Engineer: A tryptophan sits on one helix of the site on our target, an endonuclease domain-containing protein.

The target sequence is: MRSPTPNHAFARKLRSELSLPEKLIWVRIRGREPGRPVFRRQHPVRPYVLDFYCATARLCVEIDGQGHGFGDQPARDERRDAFLHAIGIDVVRIPASTVLDDPETVVEWMWTMARERMARAASAPSV

The starting minibinder, 85 residues long, is: DEELIREIRRRAREQGRVVRGVAAASAGELERLGREALRRASELISWLIDSGRGASQPVRQLAYSTAFEMFRRMRLVRRTVRARA

Co-folded model of the target and the binder:
């Protein structure tokens, strides 16, 4: 029997502690239906943990402005985005206030973005 | 950055005009204008997301919020066409 690695155990613990905007998205986007993009919550891509990630679309959706208040946050976001882009993951940010105001439309937008990327990847493997 | 902000706002205004045109459309034009508005919105959303990726944080925020607003208007266009079809 193999124990979970510390990183996997840490990721599982993070997945159980969602902010309110994250909860509002998750209850609407979880589950599986034919043809619907599958998103995972708090998905680890070392050294980062992504808020929502669709692997088939290589799309990360981040909820922005959850009140952390770090003075160097723009530079950290740029380093994070550059790293993710370098490994082929597209990052889109949505303000937390937008999620609180209209979570249903946010989820539909996430599905639309994922479907568009999946369609492009299936039809054009170049560059 | 100022050039990109102006271009974002210009394209958003153009799309607003297109959406208003759908609302004012006759029954004979409604489906065509609705499809064109949706196609233009999809292209604009893609451009906004791409433009935001390379931009400073304030410009990125404008681009992403504008992209979401364009998506909300696509939903409105779909409802308008459906209701009047």
């Amino acid at each position: 029997m193999r124990s979970p690695t510390p990183n996997h155990a840490f990721a599982r613990k993070l997945r159980s502690e969602l902010s309110l905007p994250e909860k509002l998205i998750w209850v609407r986007i979880r589950g599986r239906e034919p043809g619907r993009p599958v998103f995972r919550r708090q998905h680890p891509v070392r050294p980062y943990v992504l808020d929502f990630y669709c692997a088939t679309a290589r799309l990360c959706v981040e909820i922005d402005g959850q009140g952390h208040g770090f003075g160097d946050q723009p530079a950290r976001d740029e380093r994070r985005d550059a790293f993710l882009h370098a490994i082929g993951i597209d990052v889109v940010r949505i303000p937390a206030s937008t999620v609180l105001d209209d979570p249903e439309t946010v989820v539909e937008w996430m599905w639309t973005m994922a479907r568009e990327r999946m369609a492009r990847a299936a039809s054009a493997p170049s560059v | 950055d100022e050039e990109l902000i102006r271009e974002i706002r210009r394209r958003a205004r153009e799309q607003g005009r297109v959406v208003r045109g759908v609302a004012a459309a006759s029954a004979g034009e409604l489906e065509r204008l609705g499809r064109e508005a949706l196609r233009r919105a999809s292209e604009l959303i893609s451009w906004l997301i791409d433009s935001g990726r390379g931009a400073s944080q304030p410009v990125r925020q404008l681009a992403y919020s504008t992209a979401f607003e364009m998506f909300r208007r696509m939903r409105l266009v779909r409802r308008t066409v459906r209701a009047r079809a």

How is each replacement judged?

Analyst: Against the parent sequence, meaning the best design so far. Every structure and binding change here is computed by a model, not measured.

Engineer: What does Phe71Val do on the binder's third helix?

Analyst: It is predicted to be tolerated, and the parent sequence stays. The phenylalanine lies against target Thr105, Glu108, Trp109 and Thr112, while valine reaches only Trp109. The pose shifts and the binder's second helix gains contacts, which may compensate.

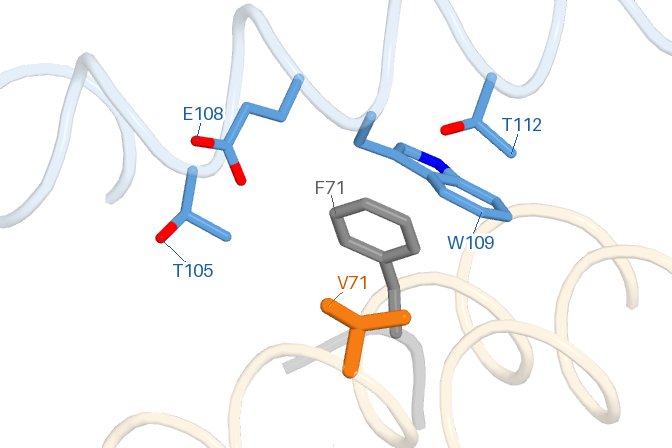
Phe71Val, with the old side chain gray, the new one orange, and target Thr105, Glu108, Trp109 and Thr112 blue. Each close-up shows one of several predicted models, with close polar atoms joined by dashes; a bond that most other predictions lack is treated as absent in the text.

Engineer: And Ile49Leu, on the second helix?

Analyst: Predicted affinity is about level, so it isn't kept. Isoleucine grazes target Trp109 and Met113, whereas leucine rests against Arg117 and Arg120. Hydrogen bonds appear elsewhere, but binder Phe68 and Phe71 lose some packing, suggesting an even trade.

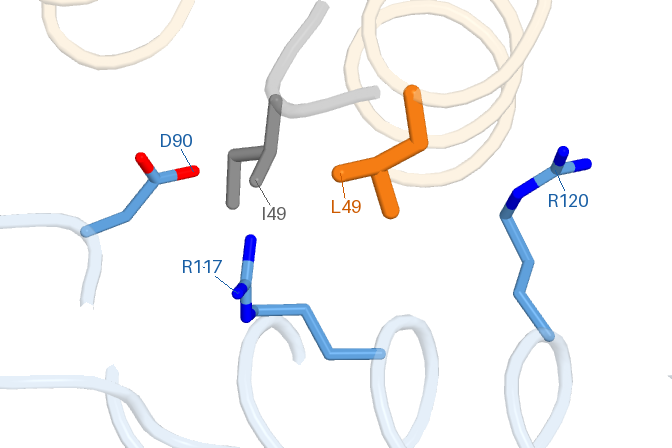
Ile49Leu with target Asp90, Arg117 and Arg120, the old binder overlaid on the new pose.

Engineer: What about Phe68Trp, on the third helix?

Analyst: It scores alongside the parent sequence, which stands. Both rings cover target Thr98, Thr105, Val106 and Trp109, so this patch seems to accept a larger aromatic without rewarding it.

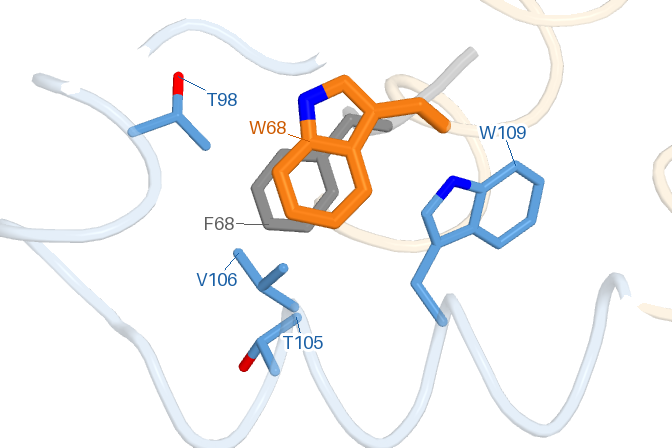
Phe68Trp with target Thr98, Thr105, Val106 and Trp109.

Engineer: And next door, Ala67Ile?

Analyst: Predicted binding hardly moves, so alanine stays. A glancing contact with target Trp109 becomes fuller packing, but binder Phe71 loses target Thr105.

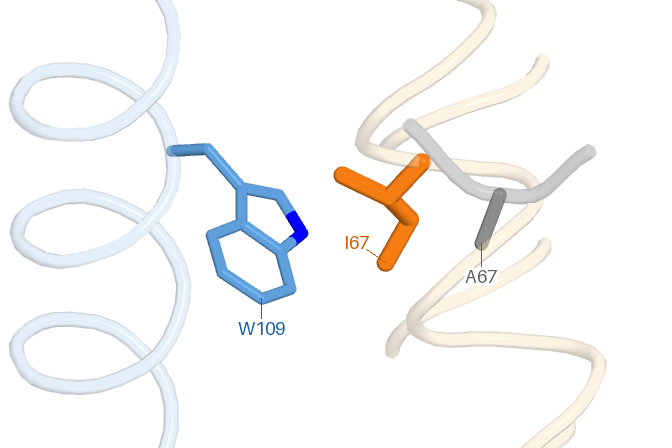
Ala67Ile with target Trp109.

Engineer: How does Arg60Tyr/Phe68Gln fare?

Analyst: It is predicted to be severely damaging and is dropped. In the parent sequence, Arg60 has no steady partner, while Phe68 covers the target patch around Val106 and Trp109. The variant cannot be placed reliably. Losing that ring is a plausible cause, but this trial doesn't separate the replacements.

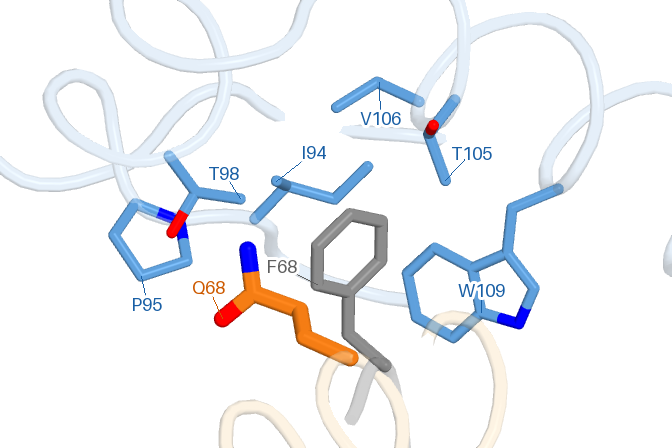
Phe68Gln overlaid on the earlier pose, with target Ile94, Pro95, Thr98, Thr105, Val106 and Trp109.

Engineer: What does Phe71Ser do?

Analyst: Predicted affinity falls steeply, so it is discarded. The ring's packing around target Trp109 gives way to an uncertain pose. Since valine is tolerated, this position probably needs nonpolar character more than a ring, and serine is small and polar.

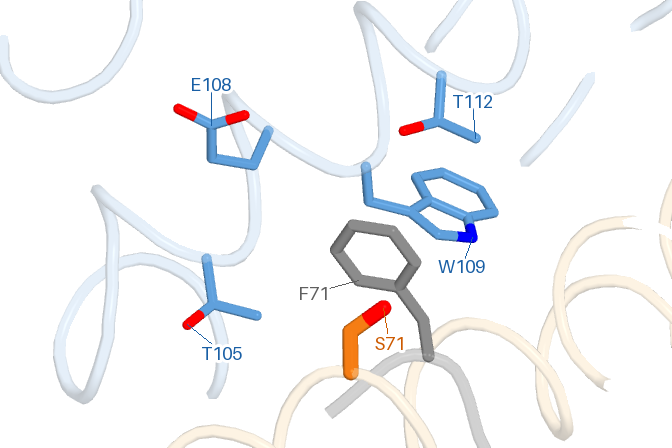
Phe71Ser with target Thr105, Glu108, Trp109 and Thr112.

Engineer: And Gly52Ile, on the second helix?

Analyst: Predicted affinity rises sharply, making this the parent sequence. Neither residue touches the target steadily. Elsewhere, binder Ile49 meets target Arg120, binder Gln57 hydrogen-bonds to the backbone of target Val91, and binder Gln61 meets target Arg93. Replacing a flexible glycine may steady the helix, though that is an inference.

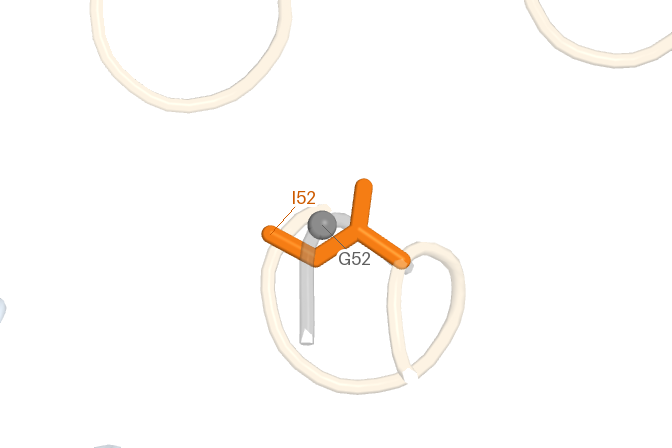
Gly52Ile, with the old binder overlaid on the new pose.

Engineer: What comes of Ser46Ala/Gln57Glu?

Analyst: The pair scores far below the parent sequence and is dropped. Binder Ser46 hydrogen-bonds to target Arg120, while alanine only brushes target Glu116. Binder Gln57 lies against target Asp81 and bonds to the Val91 backbone, while glutamate brings a negative charge near that aspartate. Lost bonds and repulsion could both contribute.

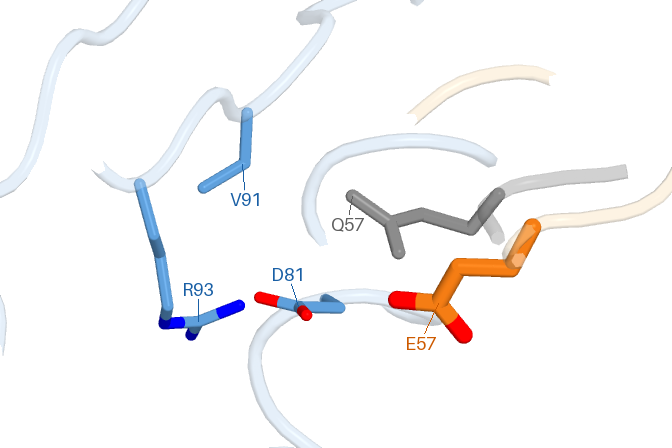
Gln57Glu with target Asp81, Val91 and Arg93.

Engineer: And Arg75Met, on the third helix?

Analyst: It is predicted to weaken binding, so arginine stays. Arginine forms salt bridges with target Glu104 and Glu108 and a hydrogen bond with Thr105. Methionine keeps only the packing against Thr105, suggesting that this acidic stretch prefers a positive partner.

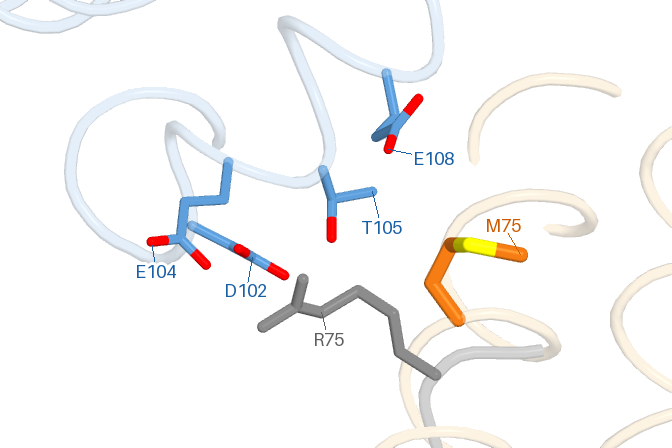
Arg75Met with target Asp102, Glu104, Thr105 and Glu108.

Engineer: What about Leu30Val, on the second helix?

Analyst: It is predicted to be advantageous and joins Gly52Ile in the parent sequence. Neither side chain has a steady target partner, so the contacts don't explain the gain.

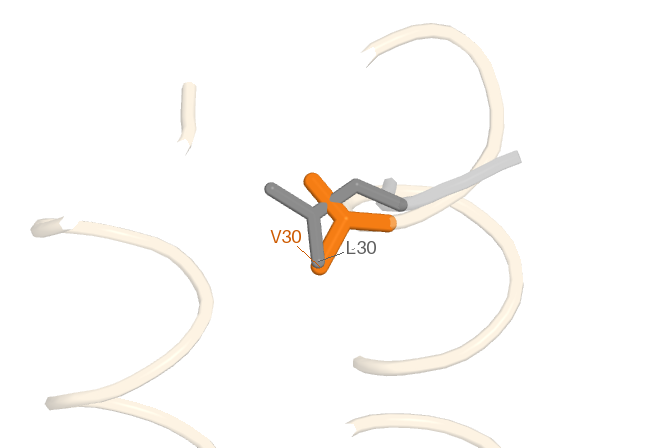
Leu30Val on the binder.

Engineer: And Met74Lys, on the third helix?

Analyst: Predicted affinity falls, and methionine is retained. Neither residue contacts the target consistently, but binder Phe71 loses its packing against target Glu108, so the effect may be indirect.

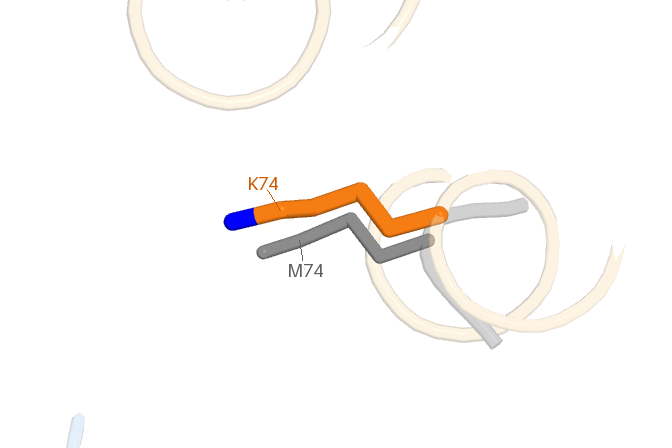
Met74Lys on the binder.

Engineer: How does Gln61Ala/Phe71Met do?

Analyst: It scores below the parent sequence and is set aside. Binder Gln61 lies along target Val92 and Arg93 and bonds to the latter's backbone, all of which alanine gives up. Methionine keeps the ring's contacts with target Glu108, Trp109 and Thr112. That points toward position 61, although neither replacement is isolated.

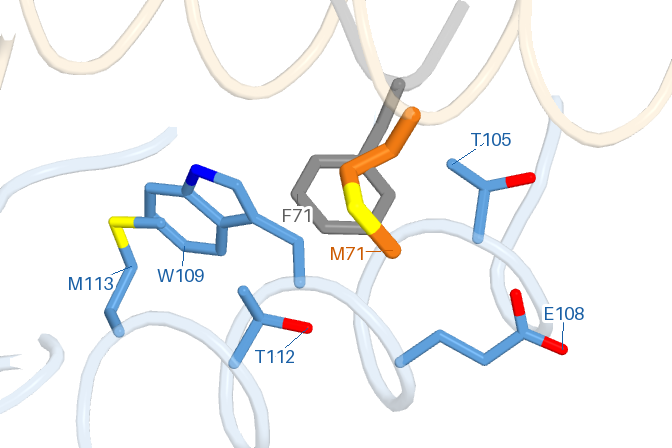
Phe71Met with target Thr105, Glu108, Trp109, Thr112 and Met113.

Engineer: And Phe71Ile/Ala85Gln?

Analyst: Together they are predicted to strengthen binding, and both are carried forward. Isoleucine keeps target Glu108, Trp109 and Thr112 and adds Thr105, while binder Arg78 gains a salt bridge to Glu108. Position 85, at the binder's tail, has no steady contact either way. A branched nonpolar side chain may fit the target helix well, but the credit belongs to the pair.

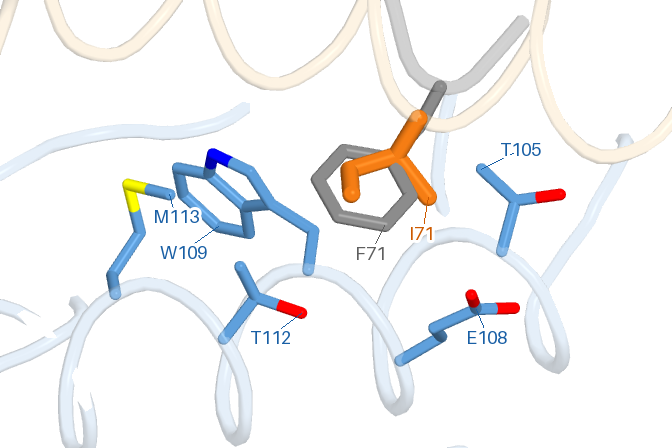
Phe71Ile with target Thr105, Glu108, Trp109, Thr112 and Met113.

Engineer: What does Arg60Val/Tyr64Glu do on the third helix?

Analyst: Predicted affinity falls a long way, so neither is kept. Binder Arg60 now rests on target His85 and pairs with Asp90, and valine does neither. Binder Tyr64 nestles among target Leu59, Asp90, Val92 and Met113, with hydrogen bonds to Asp90, Arg117 and, through backbone, Trp109. Glutamate merely skims the site, so the pair loses both packing and polar links.

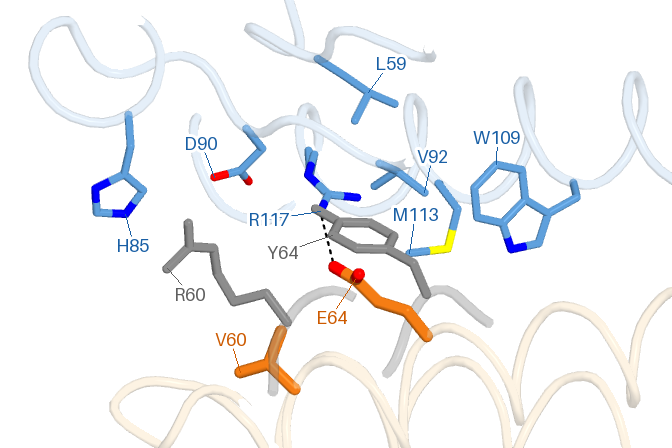
Arg60Val/Tyr64Glu with target Leu59, His85, Asp90, Val92, Trp109, Met113 and Arg117.

Engineer: And Tyr64Arg alone?

Analyst: It is predicted to weaken binding greatly, and tyrosine stays. Of the tyrosine's target partners, arginine retains only Val92, and binder Gln57 and Arg60 lose contacts too. A flexible charged chain apparently cannot stand in for a flat ring tipped with a hydroxyl.

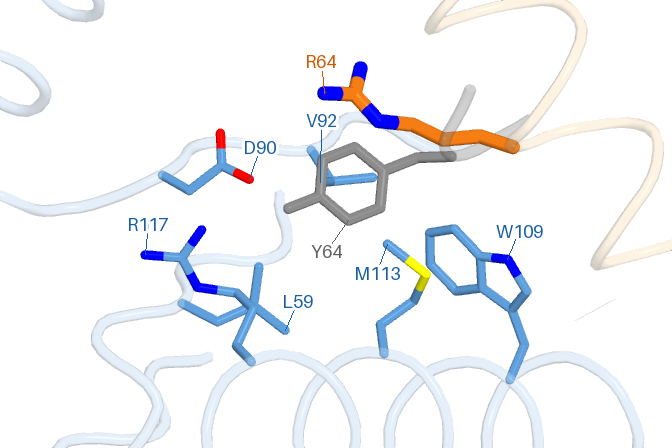
Tyr64Arg with target Leu59, Asp90, Val92, Trp109, Met113 and Arg117.

Engineer: What about Arg72Met, on the same helix?

Analyst: It is predicted to be tolerated, without displacing the parent sequence. Arginine leans on target Thr105 and methionine scarcely reaches it, so that contact seems to matter little.

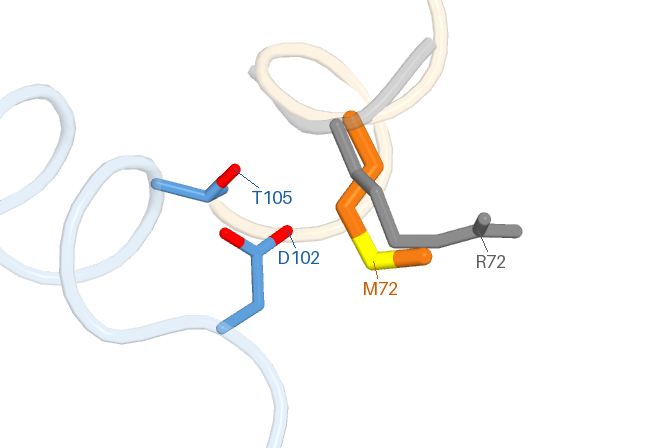
Arg72Met with target Asp102 and Thr105.

Engineer: And Phe68Gln alone?

Analyst: It scores far below the parent sequence and is dropped. Phenylalanine covers target Ile94, Thr98, Thr105, Val106 and Trp109, whereas the glutamine variant has no dependable pose. A polar amide probably suits that largely nonpolar patch poorly, which could also account for the Arg60Tyr/Phe68Gln result.

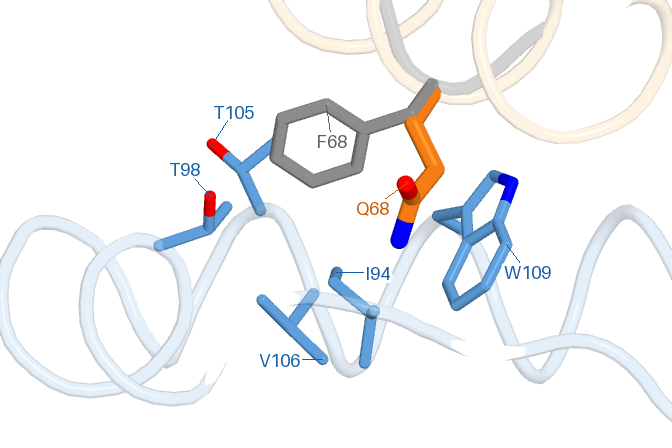
Phe68Gln overlaid on the earlier pose, with target Ile94, Thr98, Thr105, Val106 and Trp109.

Engineer: Which design ranks highest overall?

Analyst: The one carrying Leu30Val/Gly52Ile/Phe71Ile/Ala85Gln. It scores far above the start, with a confidently predicted interface.

Its sequence is: DEELIREIRRRAREQGRVVRGVAAASAGEVERLGREALRRASELISWLIDSIRGASQPVRQLAYSTAFEMIRRMRLVRRTVRARQ

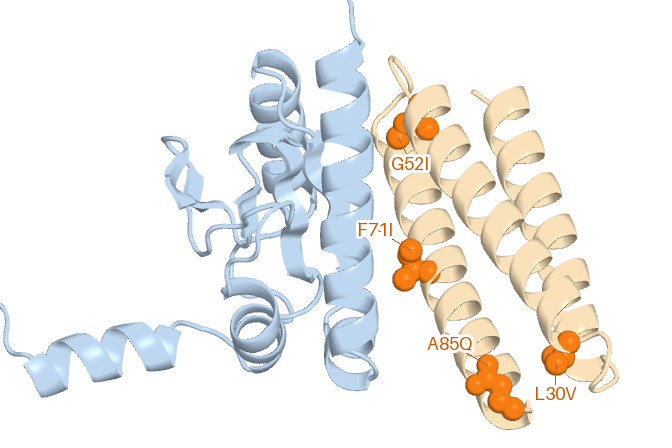
The final complex, with the target pale blue, the binder pale orange, and side chains that differ from the start as orange spheres.

Engineer: So what does this target want from a binder?

Analyst: The predictions favor a helix that lays a largely nonpolar ridge around target Trp109. On the binder, that means tyrosine at 64, an aromatic ring at 68, and a hydrophobic residue at 71, where the best design has isoleucine.

They also favor polar partners around that ridge. Binder Arg75 pairs with target Glu104 and Glu108. Binder Gln57, Arg60 and Gln61 line the target strand from Asp90 to Arg93, and binder Ser46 bonds to target Glu116 and Arg120, though these four are only replaced in pairs. Away from direct contact, the binder scores better with isoleucine at 52 and valine at 30.

The predictions argue against a charge at binder position 64, glutamine at 68, serine at 71, lysine at 74, losing the positive charge at 75, and probably an acidic side chain facing target Asp81.